Side-chain replacements in a minibinder against a toxin from the PVC group

Target sequence: MNLVLSPAAISDLQAISQHTLQTWGEEQETRYLDAIWQTLEKVRTHPEAFRSRTDLHHGCRSVRSGRHVIFYITTGTSVEVIRILHAAMDFSSHLTPD

Starting binder sequence: MESALEAFRAAAESGDPSALQKAAFRLIEAVKGDRSEQRRYVREAKRILERSGISETLRRVAFGILENALQ

This is the structural model for those sequences.
Amino acid sequence: MNLVLSPAAISDLQAISQHTLQTWGEEQETRYLDAIWQTLEKVRTHPEAFRSRTDLHHGCRSVRSGRHVIFYITTGTSVEVIRILHAAMDFSSHLTPD
Amino acid sequence: MESALEAFRAAAESGDPSALQKAAFRLIEAVKGDRSEQRRYVREAKRILERSGISETLRRVAFGILENALQ
Repeated sequence: MNLVLSPAAISDLQAISQHTLQTWGEEQETRYLDAIWQTLEKVRTHPEAFRSRTDLHHGCRSVRSGRHVIFYITTGTSVEVIRILHAAMDFSSHLTPD
Repeated sequence: MESALEAFRAAAESGDPSALQKAAFRLIEAVKGDRSEQRRYVREAKRILERSGISETLRRVAFGILENALQ
């Protein structure tokens, strides 16, 4: 499957990278991004393996990486990451596409 | 300017996904606030990605990061 990050998900990742760097330093930033990337590869190769969240968004699934949750959908031959949100957030307010 | 592109090239050559993602974000931050520099740096970074031996998955993600900076 192709892995695609939506613009919002890219912005989420950039904010995570910057916050982790500023708070815990470059080594922790690298480790955290590695963990997210490894989880994204699992999603790409086994997109049906993780929790369904159609309660939040049509066709949506989620998987946790560290303190964040990755939300994605499958579109034809692609897996599209919609958001990467901190686990403490109210997911419904951040996943309403309207 | 040249040091951010050199770091990006090194990260692309390493094939390390987190290193490349970090280098892309730092490149974009280095030119923040200057649209012509942003376009120039993104153009050069894309050429580096096209010539690198990285996976197609990592190339697509890195392209997406660079394109998002131009919006």

All structures and binding outcomes described here were predicted by computation, and none was checked by experiment.

The first trial introduced A4K+S55D into the starting binder, which served as the initial template (the best design so far). Neither A4, in helix 1, nor S55, in the loop before helix 4, had a stable contact with the target. Once both replacements were introduced, the design became a tighter binder in the prediction. K4 remained out of contact, D55 lay near the like-charged target E41, and binder K22 stopped packing against target T30. These contacts did not explain the gain, which could not be assigned to either replacement alone. A4K+S55D was carried forward as the template.

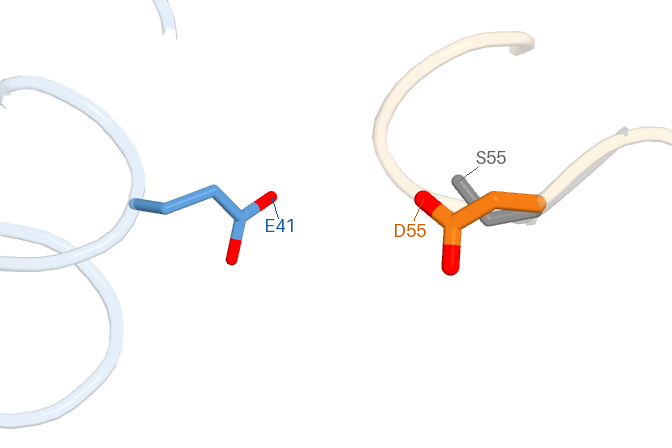
S55D beside target E41, with the old side chain in gray, the new one in orange and target residues in blue. Here and below, any dashes link polar atoms that lie close in one sampled model; the discussion ignores those that don't recur across predictions.

The second trial applied F25M+G64M. Binder F25, in helix 2, rested against target L13, Q14 and S17, while G64, in helix 4, only grazed target I10. Predicted binding after these replacements was greatly reduced. The variant could not be placed on the target with confidence, so its contacts were unknown. Loss of the aromatic ring, crowding by a long side chain in place of glycine, or both may have been responsible. The template was kept.

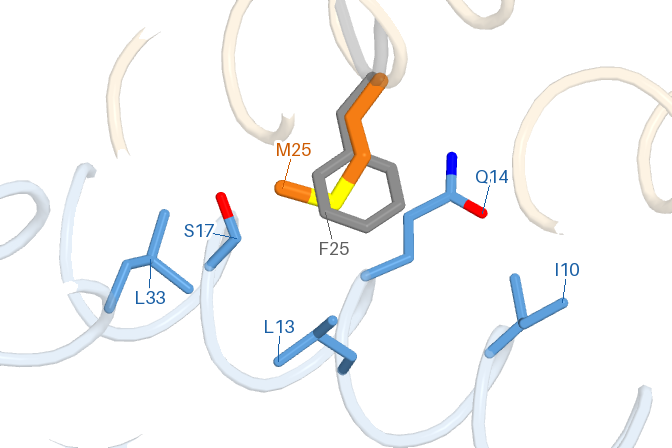
F25M with target I10, L13, Q14, S17 and L33, the variant being superimposed on the template's pose.

The third trial made the single replacement G64S at the glycine bordering target I10. In this variant, the modelled interaction with the target was preserved. S64 touched I10 as lightly as glycine had, suggesting that a small side chain fitted here without adding useful surface. The replacement was not adopted.

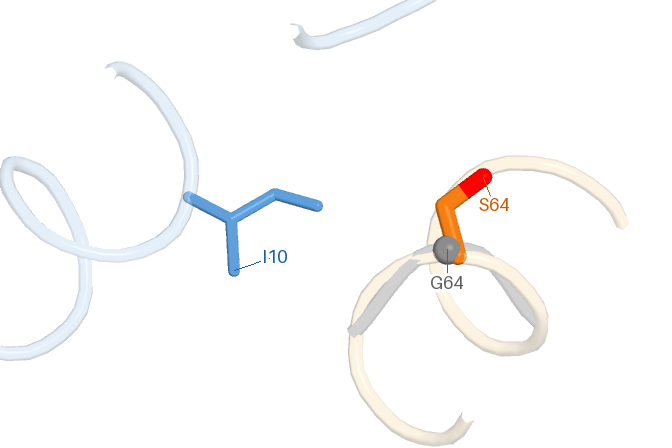
G64S and target I10.

The fourth trial combined S18R+R60F. Binder S18, in helix 2, lay against target L33 and D34 and formed a hydrogen bond with D34. R60, in helix 4, both packed against and hydrogen-bonded to target N2. With the pair in place, the target was predicted to be engaged far less well than by the template. No reliable binding pose emerged. Arginine might have been too long for the space occupied by serine, despite the acidic residue nearby, and phenylalanine could not have kept the bond to N2, but the two effects were not separated. Both replacements were discarded.

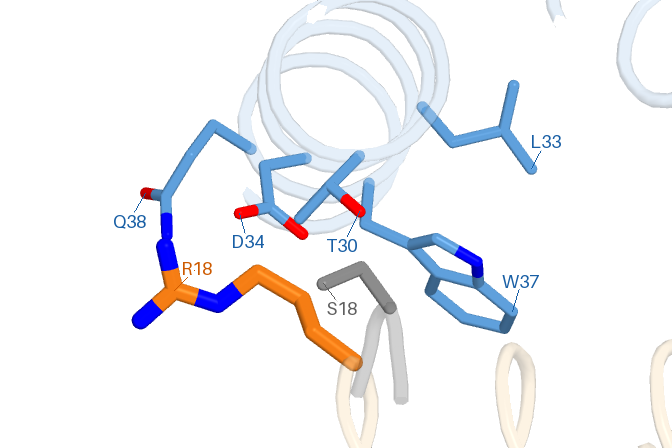
S18R with target T30, L33, D34, W37 and Q38.

The fifth trial tested Q21L in helix 2, where the binder's glutamine made only marginal contact with target L13 and W37. Once Q21L was introduced, the design became a tighter binder by prediction. L21 itself still touched these residues only lightly, but binder I65 now packed against target I10. Leucine probably suited the nonpolar surroundings better than a polar amide, and it may have helped helices 2 and 4 settle onto the target. The template became A4K+Q21L+S55D.

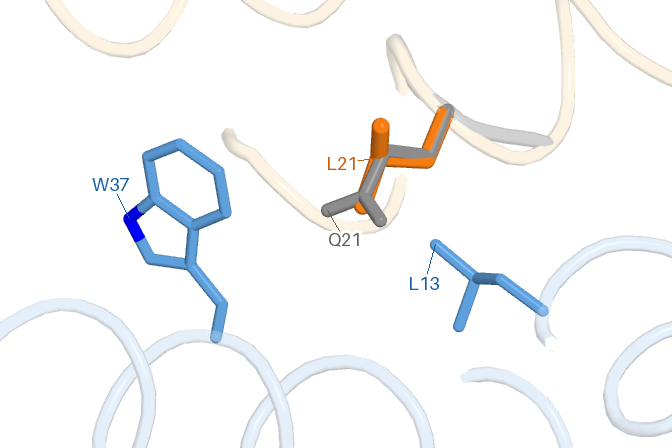
Q21L with target L13 and W37.

The sixth trial examined F25M alone, replacing the ring that lay on target L13, Q14 and S17. Computed binding after F25M was reduced. M25 retained those neighbours and also reached target L33, while binder L21 packed against target W37. Additional contacts therefore did not ensure a better interface, and the flat, rigid ring probably fitted this surface better than a flexible chain. The loss was milder than with F25M+G64M, hinting that G64M had also been harmful, although the templates differed. F25 was retained.

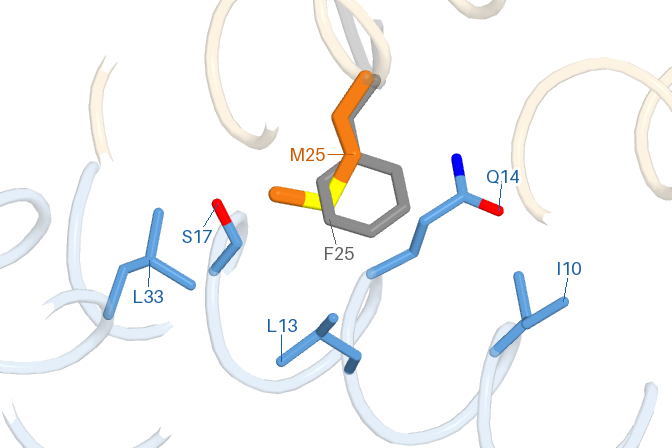
F25M with target I10, L13, Q14, S17 and L33.

The seventh trial introduced I28K+I65S. Binder I28, in helix 2, brushed target Q14, and I65, in helix 4, packed against target I10. In this variant, the predicted interaction with the target was severely weakened. K28 gained packing and a hydrogen bond with Q14, but S65 hardly reached I10, and binder N68 lost its packing against target P7. The new polar contact apparently did not compensate for removing two hydrophobic side chains, which may also have supported the binder's own helix packing. Their separate contributions were unresolved, and neither replacement was kept.

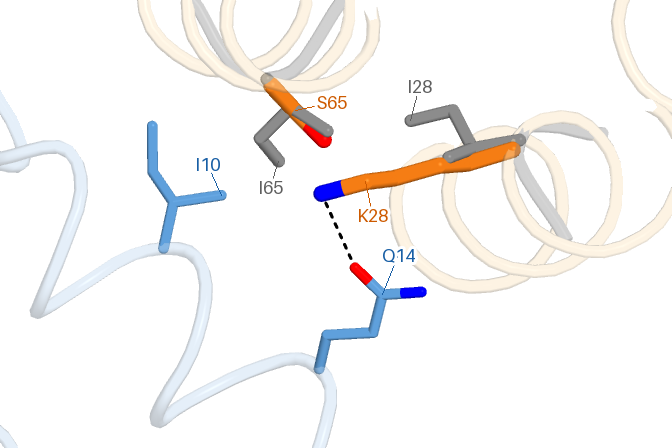
I28K+I65S with target I10 and Q14.

The eighth trial applied S18P+E29L, both in helix 2. In the template, S18 packed against target T30, L33 and D34 and hydrogen-bonded to D34, whereas binder E29 only skimmed target Q14. With these replacements in place, the target was expected to be engaged about as well as by the template. P18 kept the packing without the hydrogen bond, L29 lightly touched target Q18, and binder D16 no longer lay close to the like-charged target D34. Proline is compact and often tolerated in the first turn of a helix, which may explain its fit, and relief of charge repulsion could have offset the lost bond. The template was unchanged.

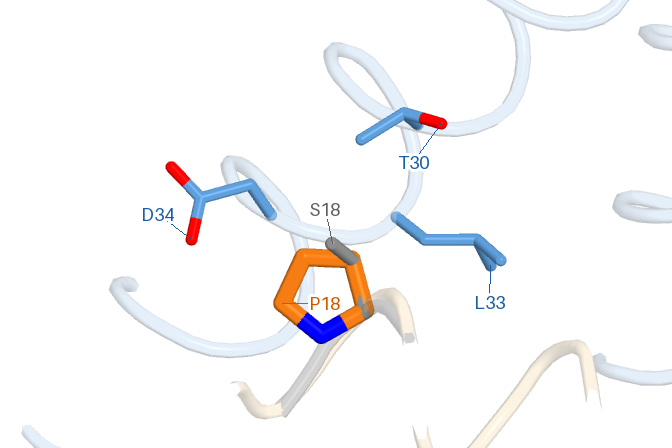
S18P with target T30, L33 and D34.

The ninth trial combined F63V+N68H in helix 4. Binder F63 had no persistent target contact, and N68 packed against target P7 and I10. Once the pair was introduced, the design became neither a tighter nor a weaker binder in the model. V63 stayed clear of the target, while H68 maintained the packing and added a hydrogen bond to target S11. Histidine seemed able to stand in for asparagine at this end of the interface, but the pair was not adopted.

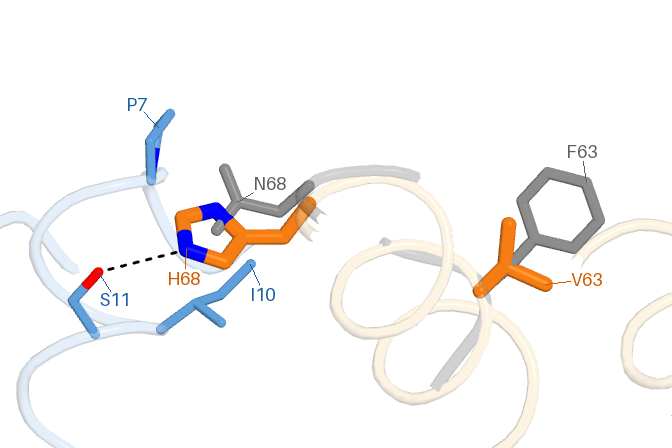
F63V+N68H with target P7, I10 and S11.

The tenth trial tested V31T+N68H, pairing a helix 2 valine that lacked stable target contacts with the asparagine lying on target P7 and I10. Predicted binding after these replacements was essentially unchanged. T31 made no lasting contact, and H68 again kept the packing and bonded to target S11. Threonine resembles valine in size and branching, so little disturbance was likely at position 31. The template was retained.

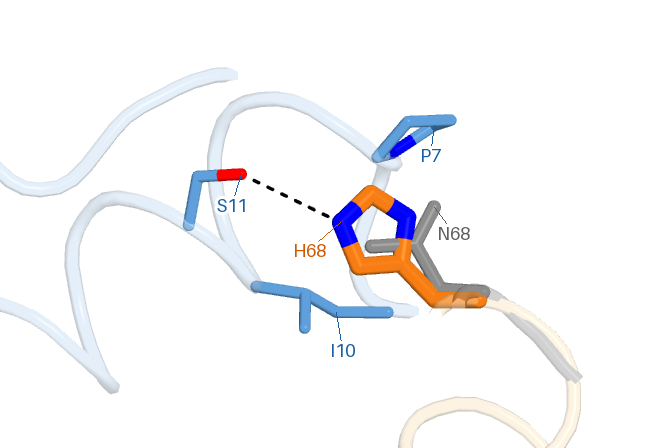
N68H with target P7, I10 and S11.

The eleventh trial joined G64S+N68H, about one helical turn apart, where the binder's glycine grazed target I10 and its asparagine packed against P7 and I10. In this variant, the computed interaction with the target was maintained. S64 remained at the fringe of I10, and H68 kept the packing and bonded to target S11. The two side chains appeared compatible but offered no joint benefit, and neither was carried forward.

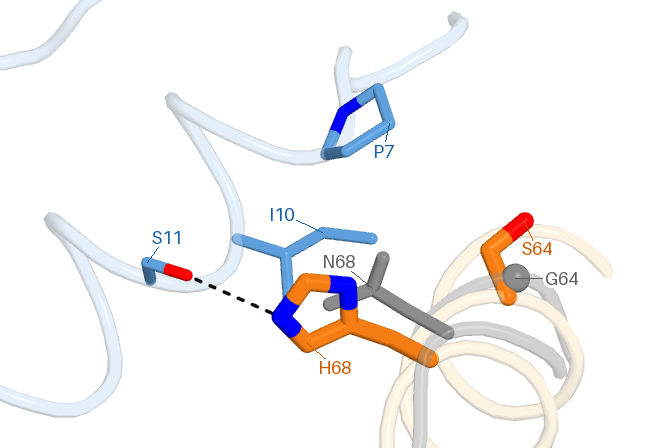
G64S+N68H with target P7, I10 and S11.

The twelfth trial introduced R60Q+G64S. Binder R60 formed a hydrogen bond with target N2, and G64 lay at the edge of target I10. With both replacements in place, the target was predicted to be engaged about as well as by the template. Q60 had no stable target contact, and S64 touched I10 only slightly. The bond to N2 therefore seemed dispensable, as exposed hydrogen bonds competing with water often are. The template stayed the same.

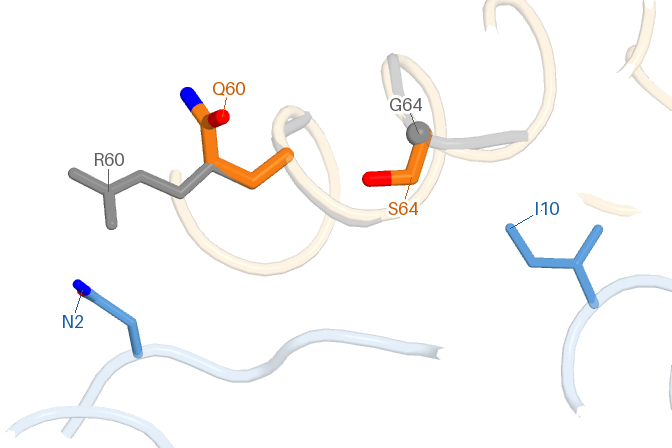
R60Q+G64S with target N2 and I10.

The thirteenth trial applied R60Q+N68H, replacing the binder residues that bonded to target N2 and packed against target P7 and I10, respectively. Once these were introduced, the design was expected to bind neither more nor less tightly. The bond to N2 disappeared, and H68 added one to target S11 while preserving the packing. Because each replacement had also been neutral in other combinations, two small effects were more plausible than a large loss cancelling a large gain. The pair was not kept.

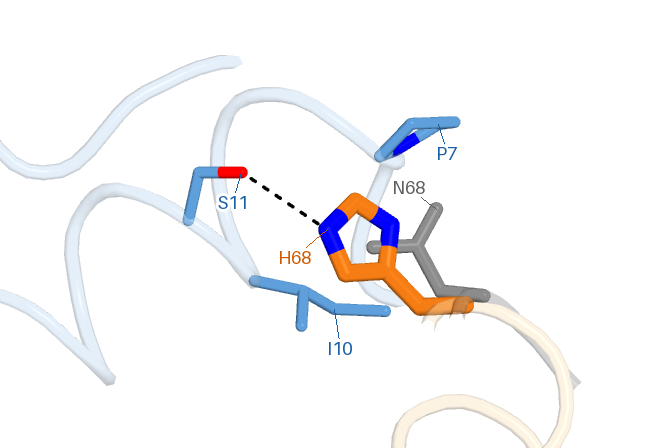
N68H with target P7, I10 and S11.

The fourteenth trial combined S36D+G64S. Binder S36, in helix 3, had no steady contact with the target, and G64 was in slight contact with target I10. Modelled binding after these replacements was about the same. D36 did not engage the target, and S64 kept the glancing contact with I10. The added negative charge was probably too far from the interface to matter, and the template was retained.

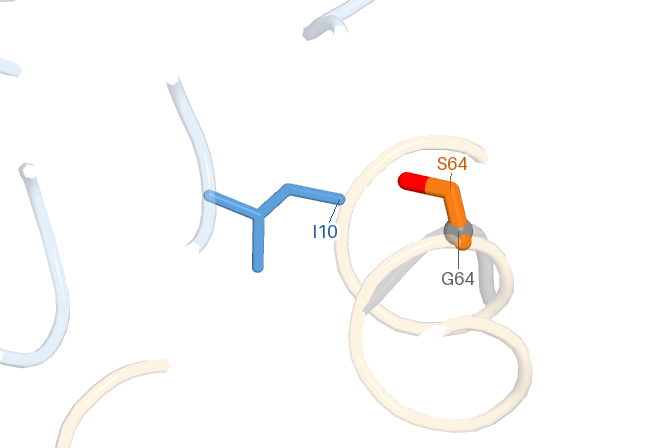
G64S and target I10.

The fifteenth trial isolated N68H, at the binder position facing target P7 and I10. In this variant, the predicted interaction with the target was preserved. H68 packed against both residues and hydrogen-bonded to target S11. With no accompanying replacement to mask its effect, the extra bond appeared to bring little net benefit. N68 was kept.

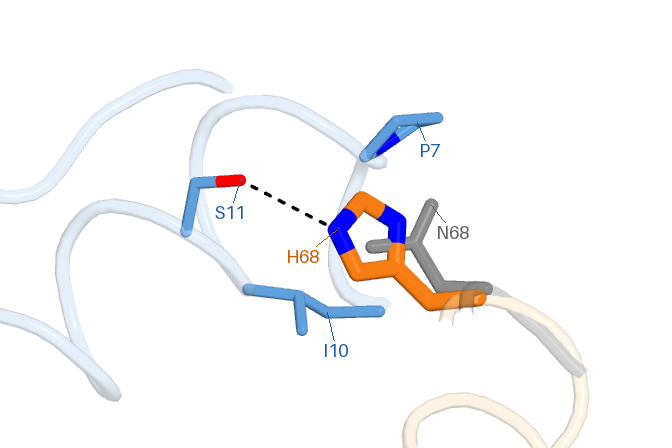
N68H with target P7, I10 and S11.

The sixteenth trial returned to G64S alone, now in the template containing L21, where the glycine still only brushed target I10. With G64S in place, the target was engaged as well as by the template, according to the prediction. S64 made the same light contact, again suggesting room for a small side chain but no advantage in having one. It was not adopted.

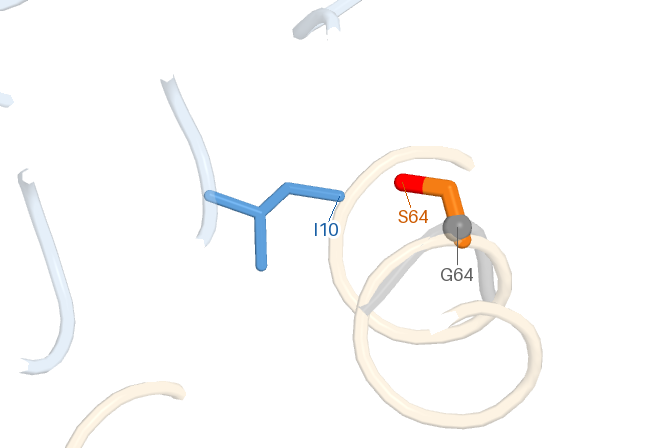
G64S and target I10.

The best design overall was A4K+Q21L+S55D, which had a confidently modelled interface and was predicted to bind better than the starting binder.

Final binder sequence: MESKLEAFRAAAESGDPSALLKAAFRLIEAVKGDRSEQRRYVREAKRILERSGIDETLRRVAFGILENALQ

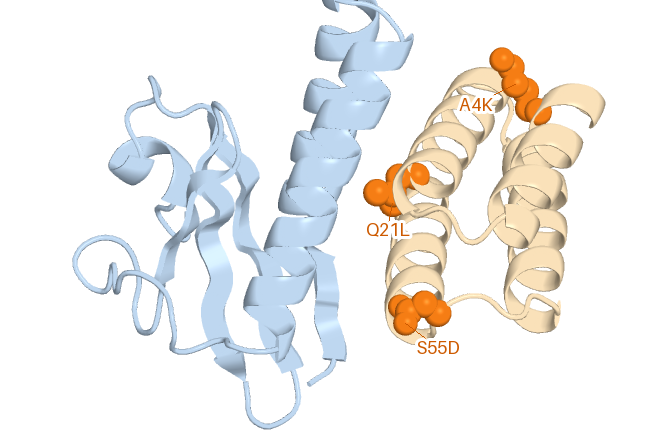
The final complex, with the target in pale blue, the binder in pale orange and side chains differing from the starting binder as orange spheres.

Taken together, the predictions favored a largely hydrophobic face formed by binder helices 2 and 4. They preferred phenylalanine to methionine at position 25, against target L13, Q14 and S17, and leucine to glutamine at position 21, near target L13 and W37. They also supported keeping I65 on target I10 together with I28, although these were tested only jointly. Several other contacts were present but never varied. Binder P17, T57, L58 and V61 surrounded target W37, with T57 and V61 extending onto the target strand at L3, and binder K22 and R26 formed salt bridges with target E26 and E29, respectively.

Compact residues were accommodated at binder position 18 (serine or proline, against target T30, L33 and D34) and position 64 (glycine or serine, beside target I10). Position 60 accepted arginine or glutamine, and position 68 asparagine or histidine, so hydrogen bonds to target N2 and S11 appeared optional. The predictions argued against exchanging the two isoleucines for polar residues and, less certainly because these replacements occurred only in pairs, against bulky side chains at positions 18 and 64 or an aromatic one at position 60.